# Mutating a minibinder against a Streptomyces barnase inhibitor

## The starting design

The starting design was a 75-residue helical minibinder, modelled against a barnase inhibitor from an unclassified Streptomyces. The target sequence may represent one domain of that protein.

Target: MTGATPEPGPHTATLHLDGVSDRAGFLDRCATDLGLPDWFGRNWDALADCLIDLSWWGEPTGYVLRVRGWAAFRKAAPEAAETAAAVLEDALAYWADSDTPLTVVYDPAD

Starting design: SPERLREMERRIERQLEMKERRLRRPARDAGLTEEELFENFAARVRYLFREYGADPRLADAYLARYREILRRYLQ

Backbone model:
């Protein structure tokens, strides 16, 4: 193939966790990297609500969320990482039955 | 339109289902009170009703349902 990239049907966003060492830092990176709406309250409940909305990303064929730097974040803030993983798993479950599934990929940082 | 209103209601119902599932697990927001959790949901529901042009008094039933869910799981 012309080496052509896959058709850009899904929306892809990357959450960068370099230097993030606590809950507040994680939520701030979510706000900036995922373009969360102004009403985002910077708490886990609010993040969960945003992750089952995603309307500000338009009408794609699906969603891809790449999470970079997960291992270092988990080491630095294990309780926050456990909670973040649970929030992301809930969002995956929500979208699994829809026409626009969510995929979350945990990549090494750098 | 009636179709848009049904979609809004379906979305709110699924949100309530997901919120109850989250409450069955250990608390995630140790710094949030019951009232703060309620207001997160209330802000979203009131926004949806406004955007869909629905009677805002009908939102109260959904808000009351969430208040009951919170009391059931946070006591």
């Amino acid at each position: 193939m012309t080496g052509a990239t896959p058709e850009p049907g899904p929306h892809t966003a990357t959450l960068h966790l370099d230097g993030v060492s606590d809950r507040a830092g994680f939520l701030d990176r979510c706000a900036t990297d995922l373009g969360l709406p102004d009403w985002f309250g910077r708490n886990w409940d609010a993040l969960a609500d945003c992750l089952i909305d995603l309307s500000w990303w338009g009408e794609p064929t699906g969603y891809v969320l790449r999470v970079r730097g997960w291992a270092a974040f988990r080491k630095a803030a294990p309780e926050a990482a456990e909670t973040a993983a649970a929030v992301l798993e809930d969002a995956l479950a929500y979208w699994a039955d829809s026409d626009t599934p969510l995929t979350v990929v945990y990549d090494p940082a750098d | 339109s009636p179709e848009r209103l049904r979609e809004m209601e379906r979305r709110i119902e699924r949100q309530l289902e997901m919120k109850e599932r989250r409450l069955r697990r250990p608390a995630r927001d140790a710094g949030l009170t019951e009232e703060e959790l309620f207001e997160n949901f209330a802000a979203r529901v009131r926004y949806l009703f406004r955007e869909y042009g629905a009677d805002p008094r009908l939102a109260d039933a959904y808000l009351a349902r969430y208040r009951e869910i919170l009391r059931r799981y946070l006591q």

The binder met an acidic surface with two helices and the loop between them. On helix 1, K19 and R22 formed salt bridges with target D45 and D49, while R14, Q15 and M18 lay against target I52, D90 and Y94. In the loop, R25 and R28 paired with target D90, D29 hydrogen-bonded to the target backbone at W44 and D45, and L32 rested on target N43. From helix 2, L37 and N40 met target D45, and R44 reached target W39 and D53.

All structures and outcomes here were computed, so they are predictions of binding and not measurements. Each round mutated the best binder so far, called the reference, and was compared with it.

## Round 1: N40R

N40R underperformed the starting design in silico by a wide margin and was dropped. In helix 2, N40 had hydrogen-bonded to target N43 and D45; with arginine, the binder could not be placed reliably. A positive charge might seem suited to an acidic target, but this site probably has room only for a short polar side chain.

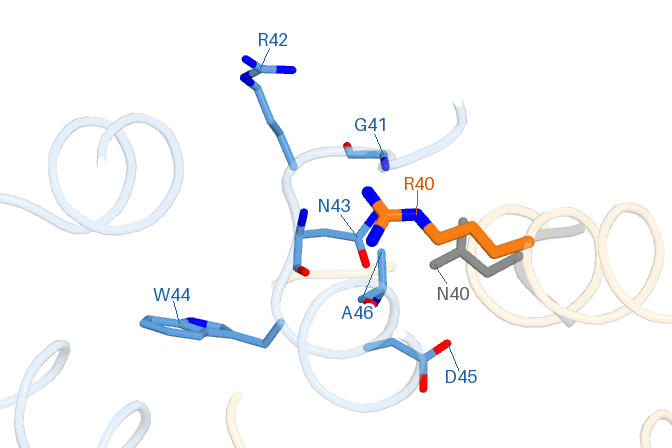
N40R, with the variant laid onto the earlier pose, near target N43, D45 and A46 (in close-ups, the old side chain is gray, the new one orange and target residues blue). Each close-up shows one of several predicted models, with close polar atoms joined by dashes; only those that persist from model to model count as bonds in the text.

## Round 2: L32N

With L32N, the binder performed about level with the reference in silico, and leucine stayed. Asparagine rested against target N43 as leucine had, although nearby binder D29 lost its hold on target W44. This loop contact apparently did not require a hydrophobic side chain.

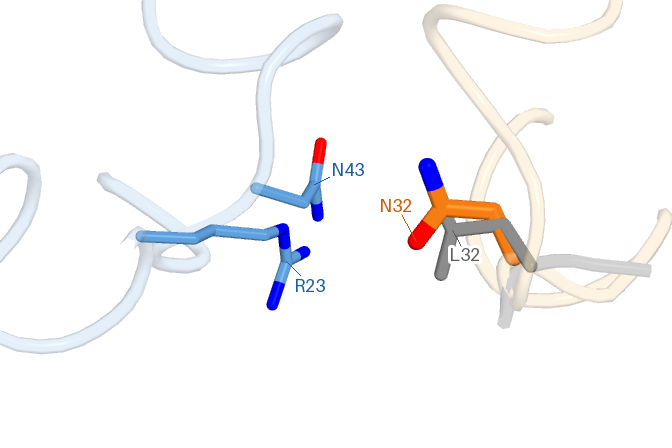
L32N beside target R23 and N43.

## Round 3: E68A

E68A outperformed the reference in silico and took its place. Neither glutamate nor alanine at this helix 3 position touched the target consistently, so direct contacts did not explain the gain. Removing a negative charge may help against an acidic partner, and alanine also favors helices.

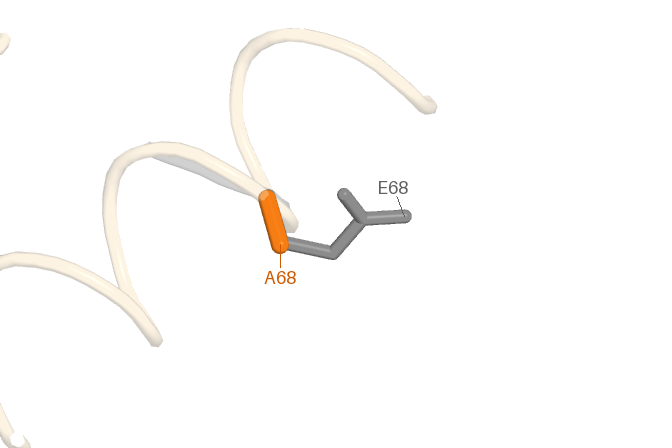
E68A, with the old binder laid onto the new pose and no target residue close enough to draw.

## Round 4: R44Y

R44Y strongly outperformed the reference in silico and was carried forward. In helix 2, arginine had lain against target W39 and formed a salt bridge with target D53. Tyrosine gave up the bridge but packed against both residues. Elsewhere, binder Q15 engaged the target's D49 backbone and I52, and binder N40 settled against target A46. A flat, rigid ring probably fitted beside the tryptophan better than a flexible charged chain.

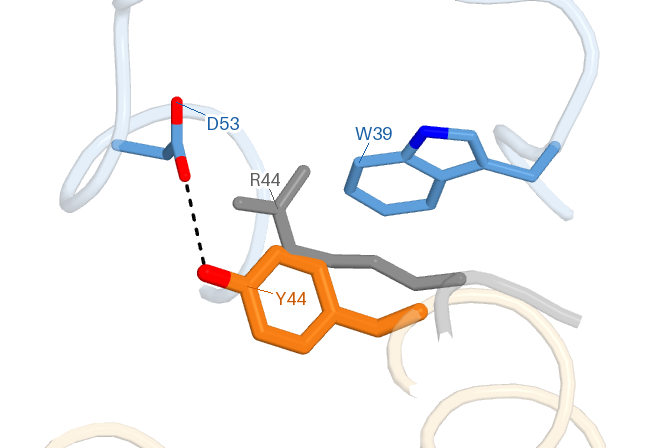
R44Y beside target W39 and D53.

## Round 5: L32F

The L32F variant underperformed in silico and was set aside. Phenylalanine kept the loop's contact with target N43 but found no new partner. The contacts gave no clear cause; since asparagine had been tolerated here, the ring may simply have been too bulky.

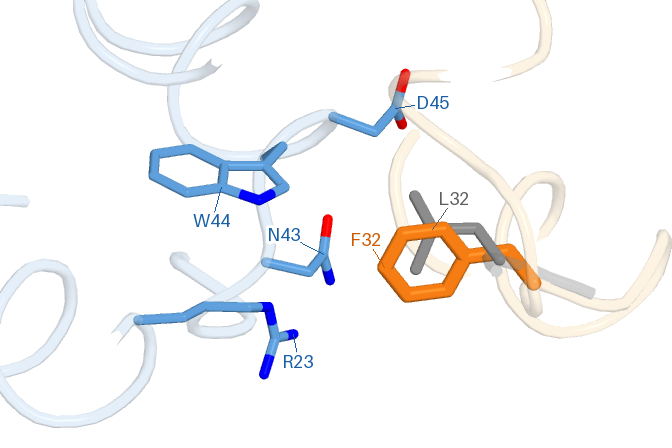
L32F near target R23, N43, W44 and D45.

## Round 6: Y66H

Y66H underperformed the reference in silico, so tyrosine remained. From helix 3, Y66 had only grazed target D45, and histidine made no lasting contact. Binder R14 also slipped off target Y94. So faint a contact hardly explained the decline, and the larger ring may instead have supported the binder's own fold.

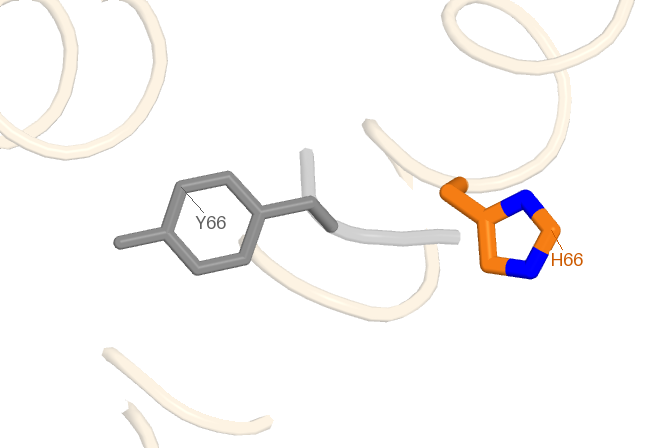
Y66H, with the old binder laid onto the new pose and no target residue near enough to show.

## Round 7: K19R

In silico, K19R underperformed and was not kept. Lysine on helix 1 had bridged target D45 and D49, whereas arginine engaged only D49. Binder L37 and N40 also lost contact with target D45, and N40 its hydrogen bond to target N43. New contacts elsewhere, including binder D29 with target R23, did not compensate. The charge was unchanged, which suggests that the broader arginine tip fitted this cluster less well.

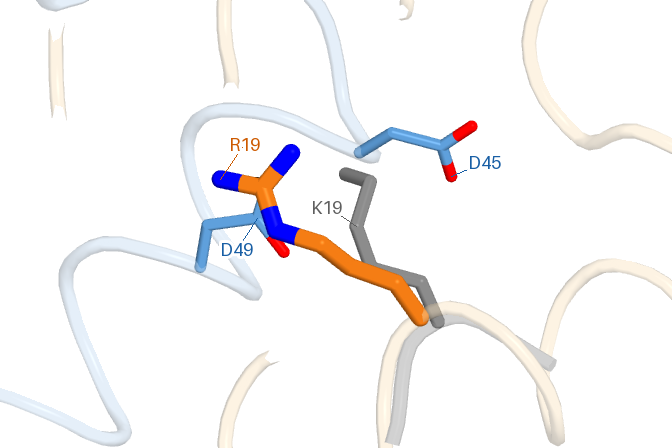
K19R beside target D45 and D49.

## Round 8: L37I

L37I fell far short of the reference, underperforming in silico, and was discarded. Leucine in helix 2 had packed against target D45, which isoleucine only brushed, while binder D29 picked up contacts with target R23 and N43. The two side chains are isomers, so shape was the likely cause: isoleucine branches nearer the backbone and fills space differently.

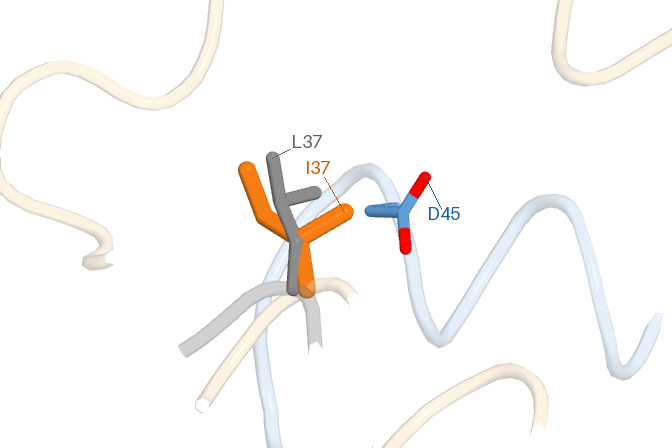
L37I beside target D45.

## Round 9: R22E/N40A/Y47F

Together, R22E/N40A/Y47F underperformed heavily in silico, and the reference stood. No reliable placement emerged. R22E put an acid where helix 1 had paired with target D45 and D49. N40A removed the amide that bonded to target N43 and D45, and Y47F took the hydroxyl from a helix 2 ring lying on target W39. Charge repulsion was a plausible cause, but the effects could not be separated.

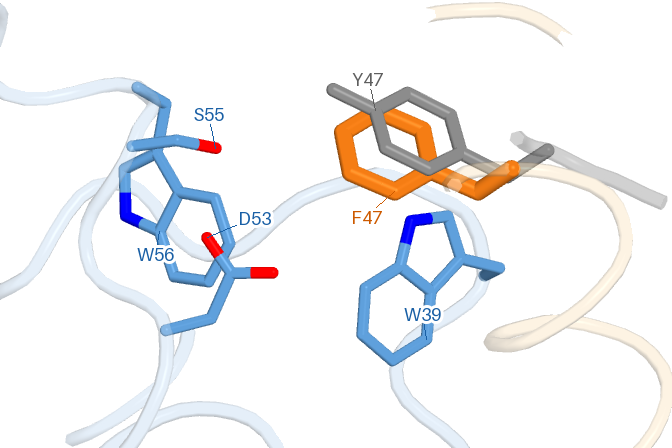
Y47F near target W39, D53, S55 and W56.

## Round 10: D29T

D29T outperformed the reference in silico and replaced it. In the reference, this loop aspartate had sat close to target D45, placing two negative charges side by side. Neutral threonine packed against D45 instead. Binder K19 gained packing on target D49, and binder R22 closed on target D45, hydrogen-bonding to its backbone. Relief of repulsion probably let the region sit more snugly.

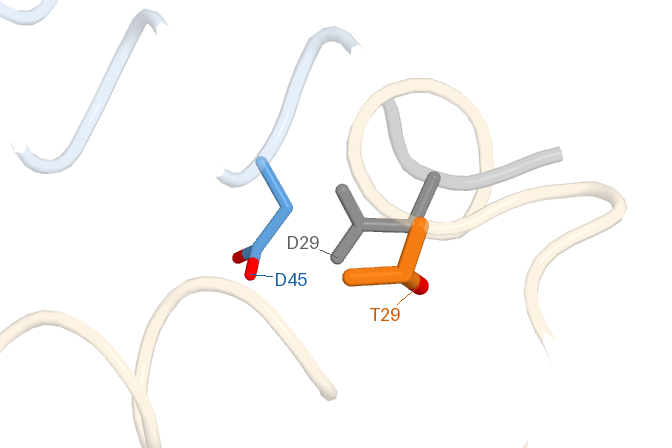
D29T beside target D45.

## Round 11: R25G

R25G underperformed sharply in silico and was rejected. The loop arginine had formed a salt bridge with target D90, while glycine made no persistent contact. The closer packing just gained by binder K19 and R22 also vanished, though binder L32 now touched target D45. Both the lost charge pair and a more flexible loop could have contributed.

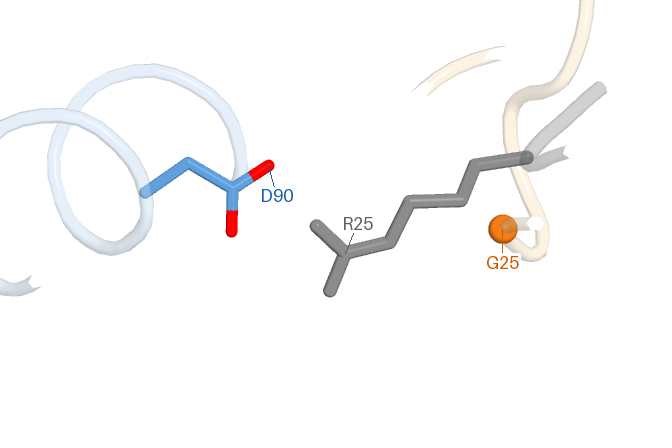
R25G near target D90.

## Round 12: F41I/Y44F/R50I

The combination F41I/Y44F/R50I greatly underperformed the reference in silico and was not adopted. All three positions lay in helix 2. By now Y44 hydrogen-bonded to target D53; phenylalanine still packed against target W39 and D53 but lacked the hydroxyl for that bond. Position 41 skimmed target D49 with either residue, and R50I removed a positive charge and a faint touch on target W39. The missing hydroxyl was a reasonable suspect, though not tested alone.

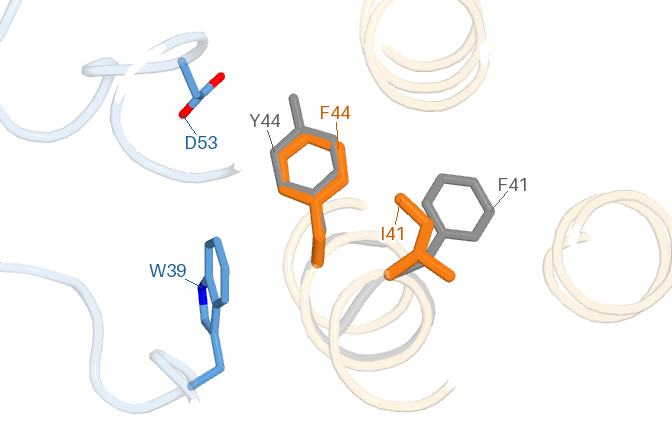
Y44F and F41I, with target W39 and D53.

## Round 13: R28Y

R28Y neither outperformed nor underperformed appreciably in silico, so arginine stayed. R28 had touched target A86, formed a salt bridge with target D90 and made a backbone hydrogen bond with target D45. Tyrosine instead packed against target W44, A48 and V87 and hydrogen-bonded to D90, while binder T29 lost its contact with target D45. Hydrophobic packing seemed able to offset the loss of charge at this loop position.

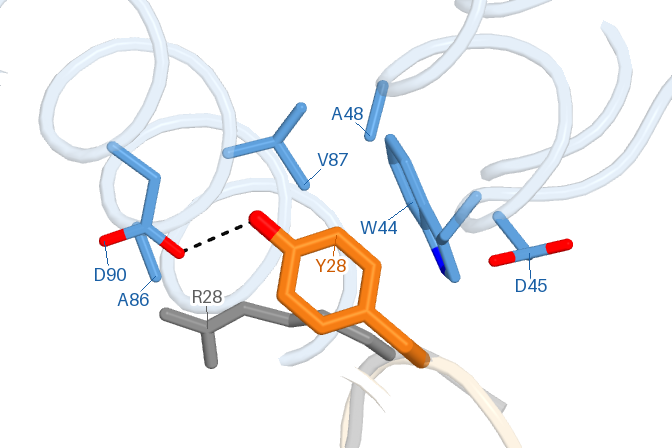
R28Y among target W44, D45, A48, A86, V87 and D90.

## Round 14: L16M/R28I/Y47W

L16M/R28I/Y47W outperformed in silico and became the reference. In the loop, I28 gave up the salt bridge and nestled against target W44, D45, A86, V87 and D90, a largely nonpolar patch flanked by acids. Binder R25 also lost its bridge to target D90, but binder R22 formed one, loosening its packing on target D45.

In helix 2, W47 kept the contact with target W39 and traded tyrosine's hydrogen bond to target S55 for packing on target D53. Position 16, in helix 1, had no steady target contact before or after. Better packing at 28 or 47 could explain the gain, but no mutation could be credited individually.

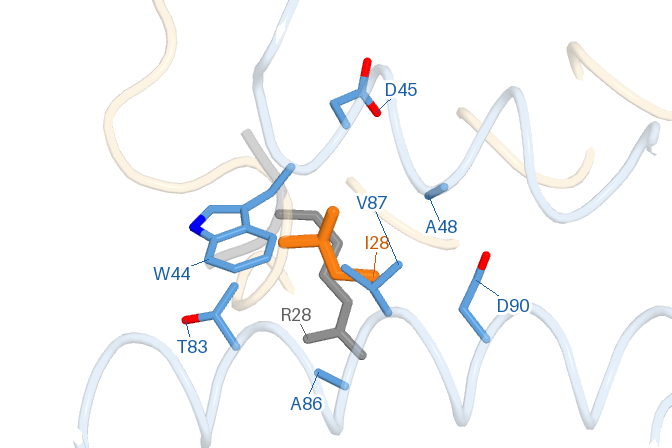
R28I among target W44, D45, A48, T83, A86, V87 and D90.

## Round 15: Q15M/A43G/W47Y

Q15M/A43G/W47Y roughly matched the reference in silico and was not carried forward. On helix 1, methionine replaced glutamine's hydrogen bonds to target D49 with packing, and still touched target I52. On helix 2, G43 largely lost alanine's contact with target W39, and Y47 kept W39 but no longer reached target D53. Binder R14 regained target Y94, and binder R22 the backbone of target D45, so gains and losses may have cancelled.

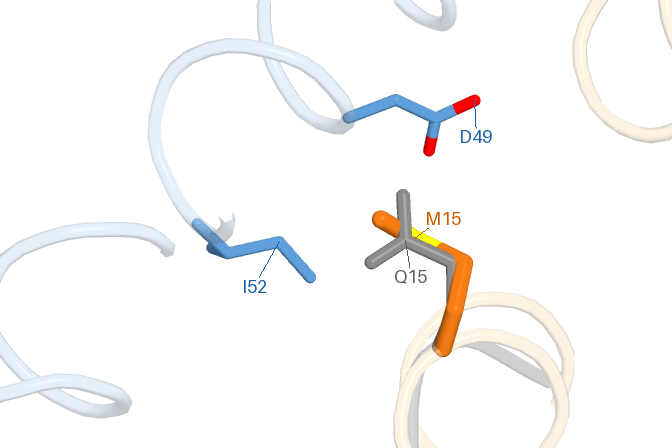
Q15M beside target D49 and I52.

## Round 16: Y44I

Y44I underperformed in silico, leaving tyrosine in place. Isoleucine still packed against target W39 and now touched target D49, but lost both the packing and the hydrogen bond with target D53. Taken with the arginine and phenylalanine variants, this suggested that the position favored an aromatic ring with a polar tip.

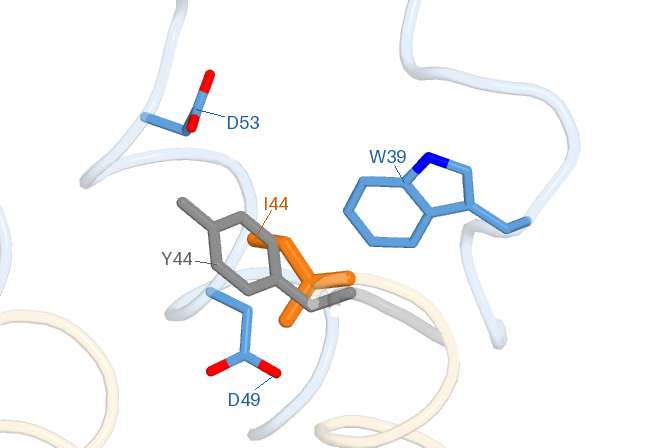
Y44I near target W39, D49 and D53.

## Round 17: R14N/Q15N/K19R

R14N/Q15N/K19R, all on helix 1, underperformed the reference in silico and was dropped. N14 hydrogen-bonded to target Y94, which arginine had only grazed, but the shorter N15 lost glutamine's hydrogen bonds to target D49 and scarcely reached target I52. This time R19 kept the salt bridges to target D45 and D49, though not lysine's packing on D49. Target D90 also switched partners from binder R22 back to R25. A looser hold on D49 may have mattered, but the three mutations were confounded.

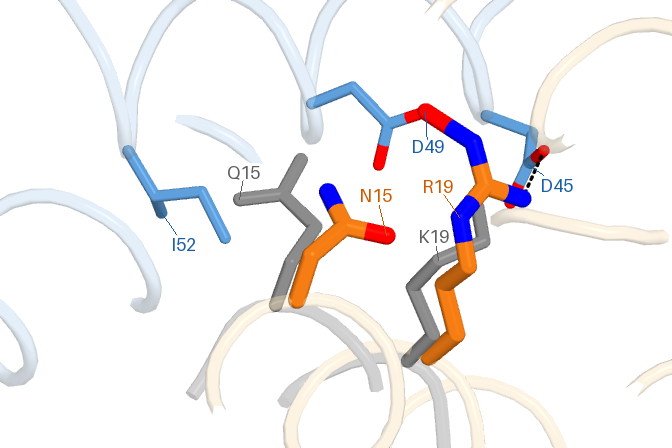
K19R and Q15N near target D45, D49 and I52.

## The final design

The best design came from round 14 and carried L16M/R28I/D29T/R44Y/Y47W/E68A. It far outperformed the starting design in silico, and its interface was predicted with confidence.

Final design: SPERLREMERRIERQMEMKERRLRRPAITAGLTEEELFENFAAYVRWLFREYGADPRLADAYLARYRAILRRYLQ

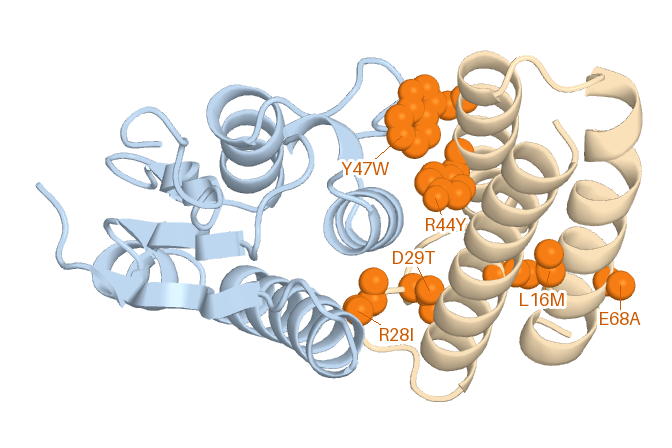
The final complex, with the target pale blue, the binder pale orange and side chains that differ from the start shown as orange spheres.

## What the predictions favored

At the acidic center, the predictions favored positive charges of the right shape: binder K19 against target D45 and D49, and R22 spanning those residues and target D90. Around target D45, they favored leucine at binder position 37, a short amide at 40 and neutral threonine at 29. Binder R11, Q15 and M18 extended the modelled interface across target I52, D53, S55 and Y94.

On either side, they favored packing. Beside target W39 and D53, tyrosine was the best residue tried at binder position 44, accompanied by A43 and W47. The patch formed by target W44, A86 and V87 accepted isoleucine or tyrosine at binder position 28, so a salt bridge was not essential there.

The predictions disfavored an acid next to target D45, extra bulk at binder positions 32 and 40, glycine at 25, and the seemingly conservative K19R and L37I. Even at the margin of the interface and beyond, they preferred tyrosine to histidine at binder position 66 and alanine to glutamate at 68.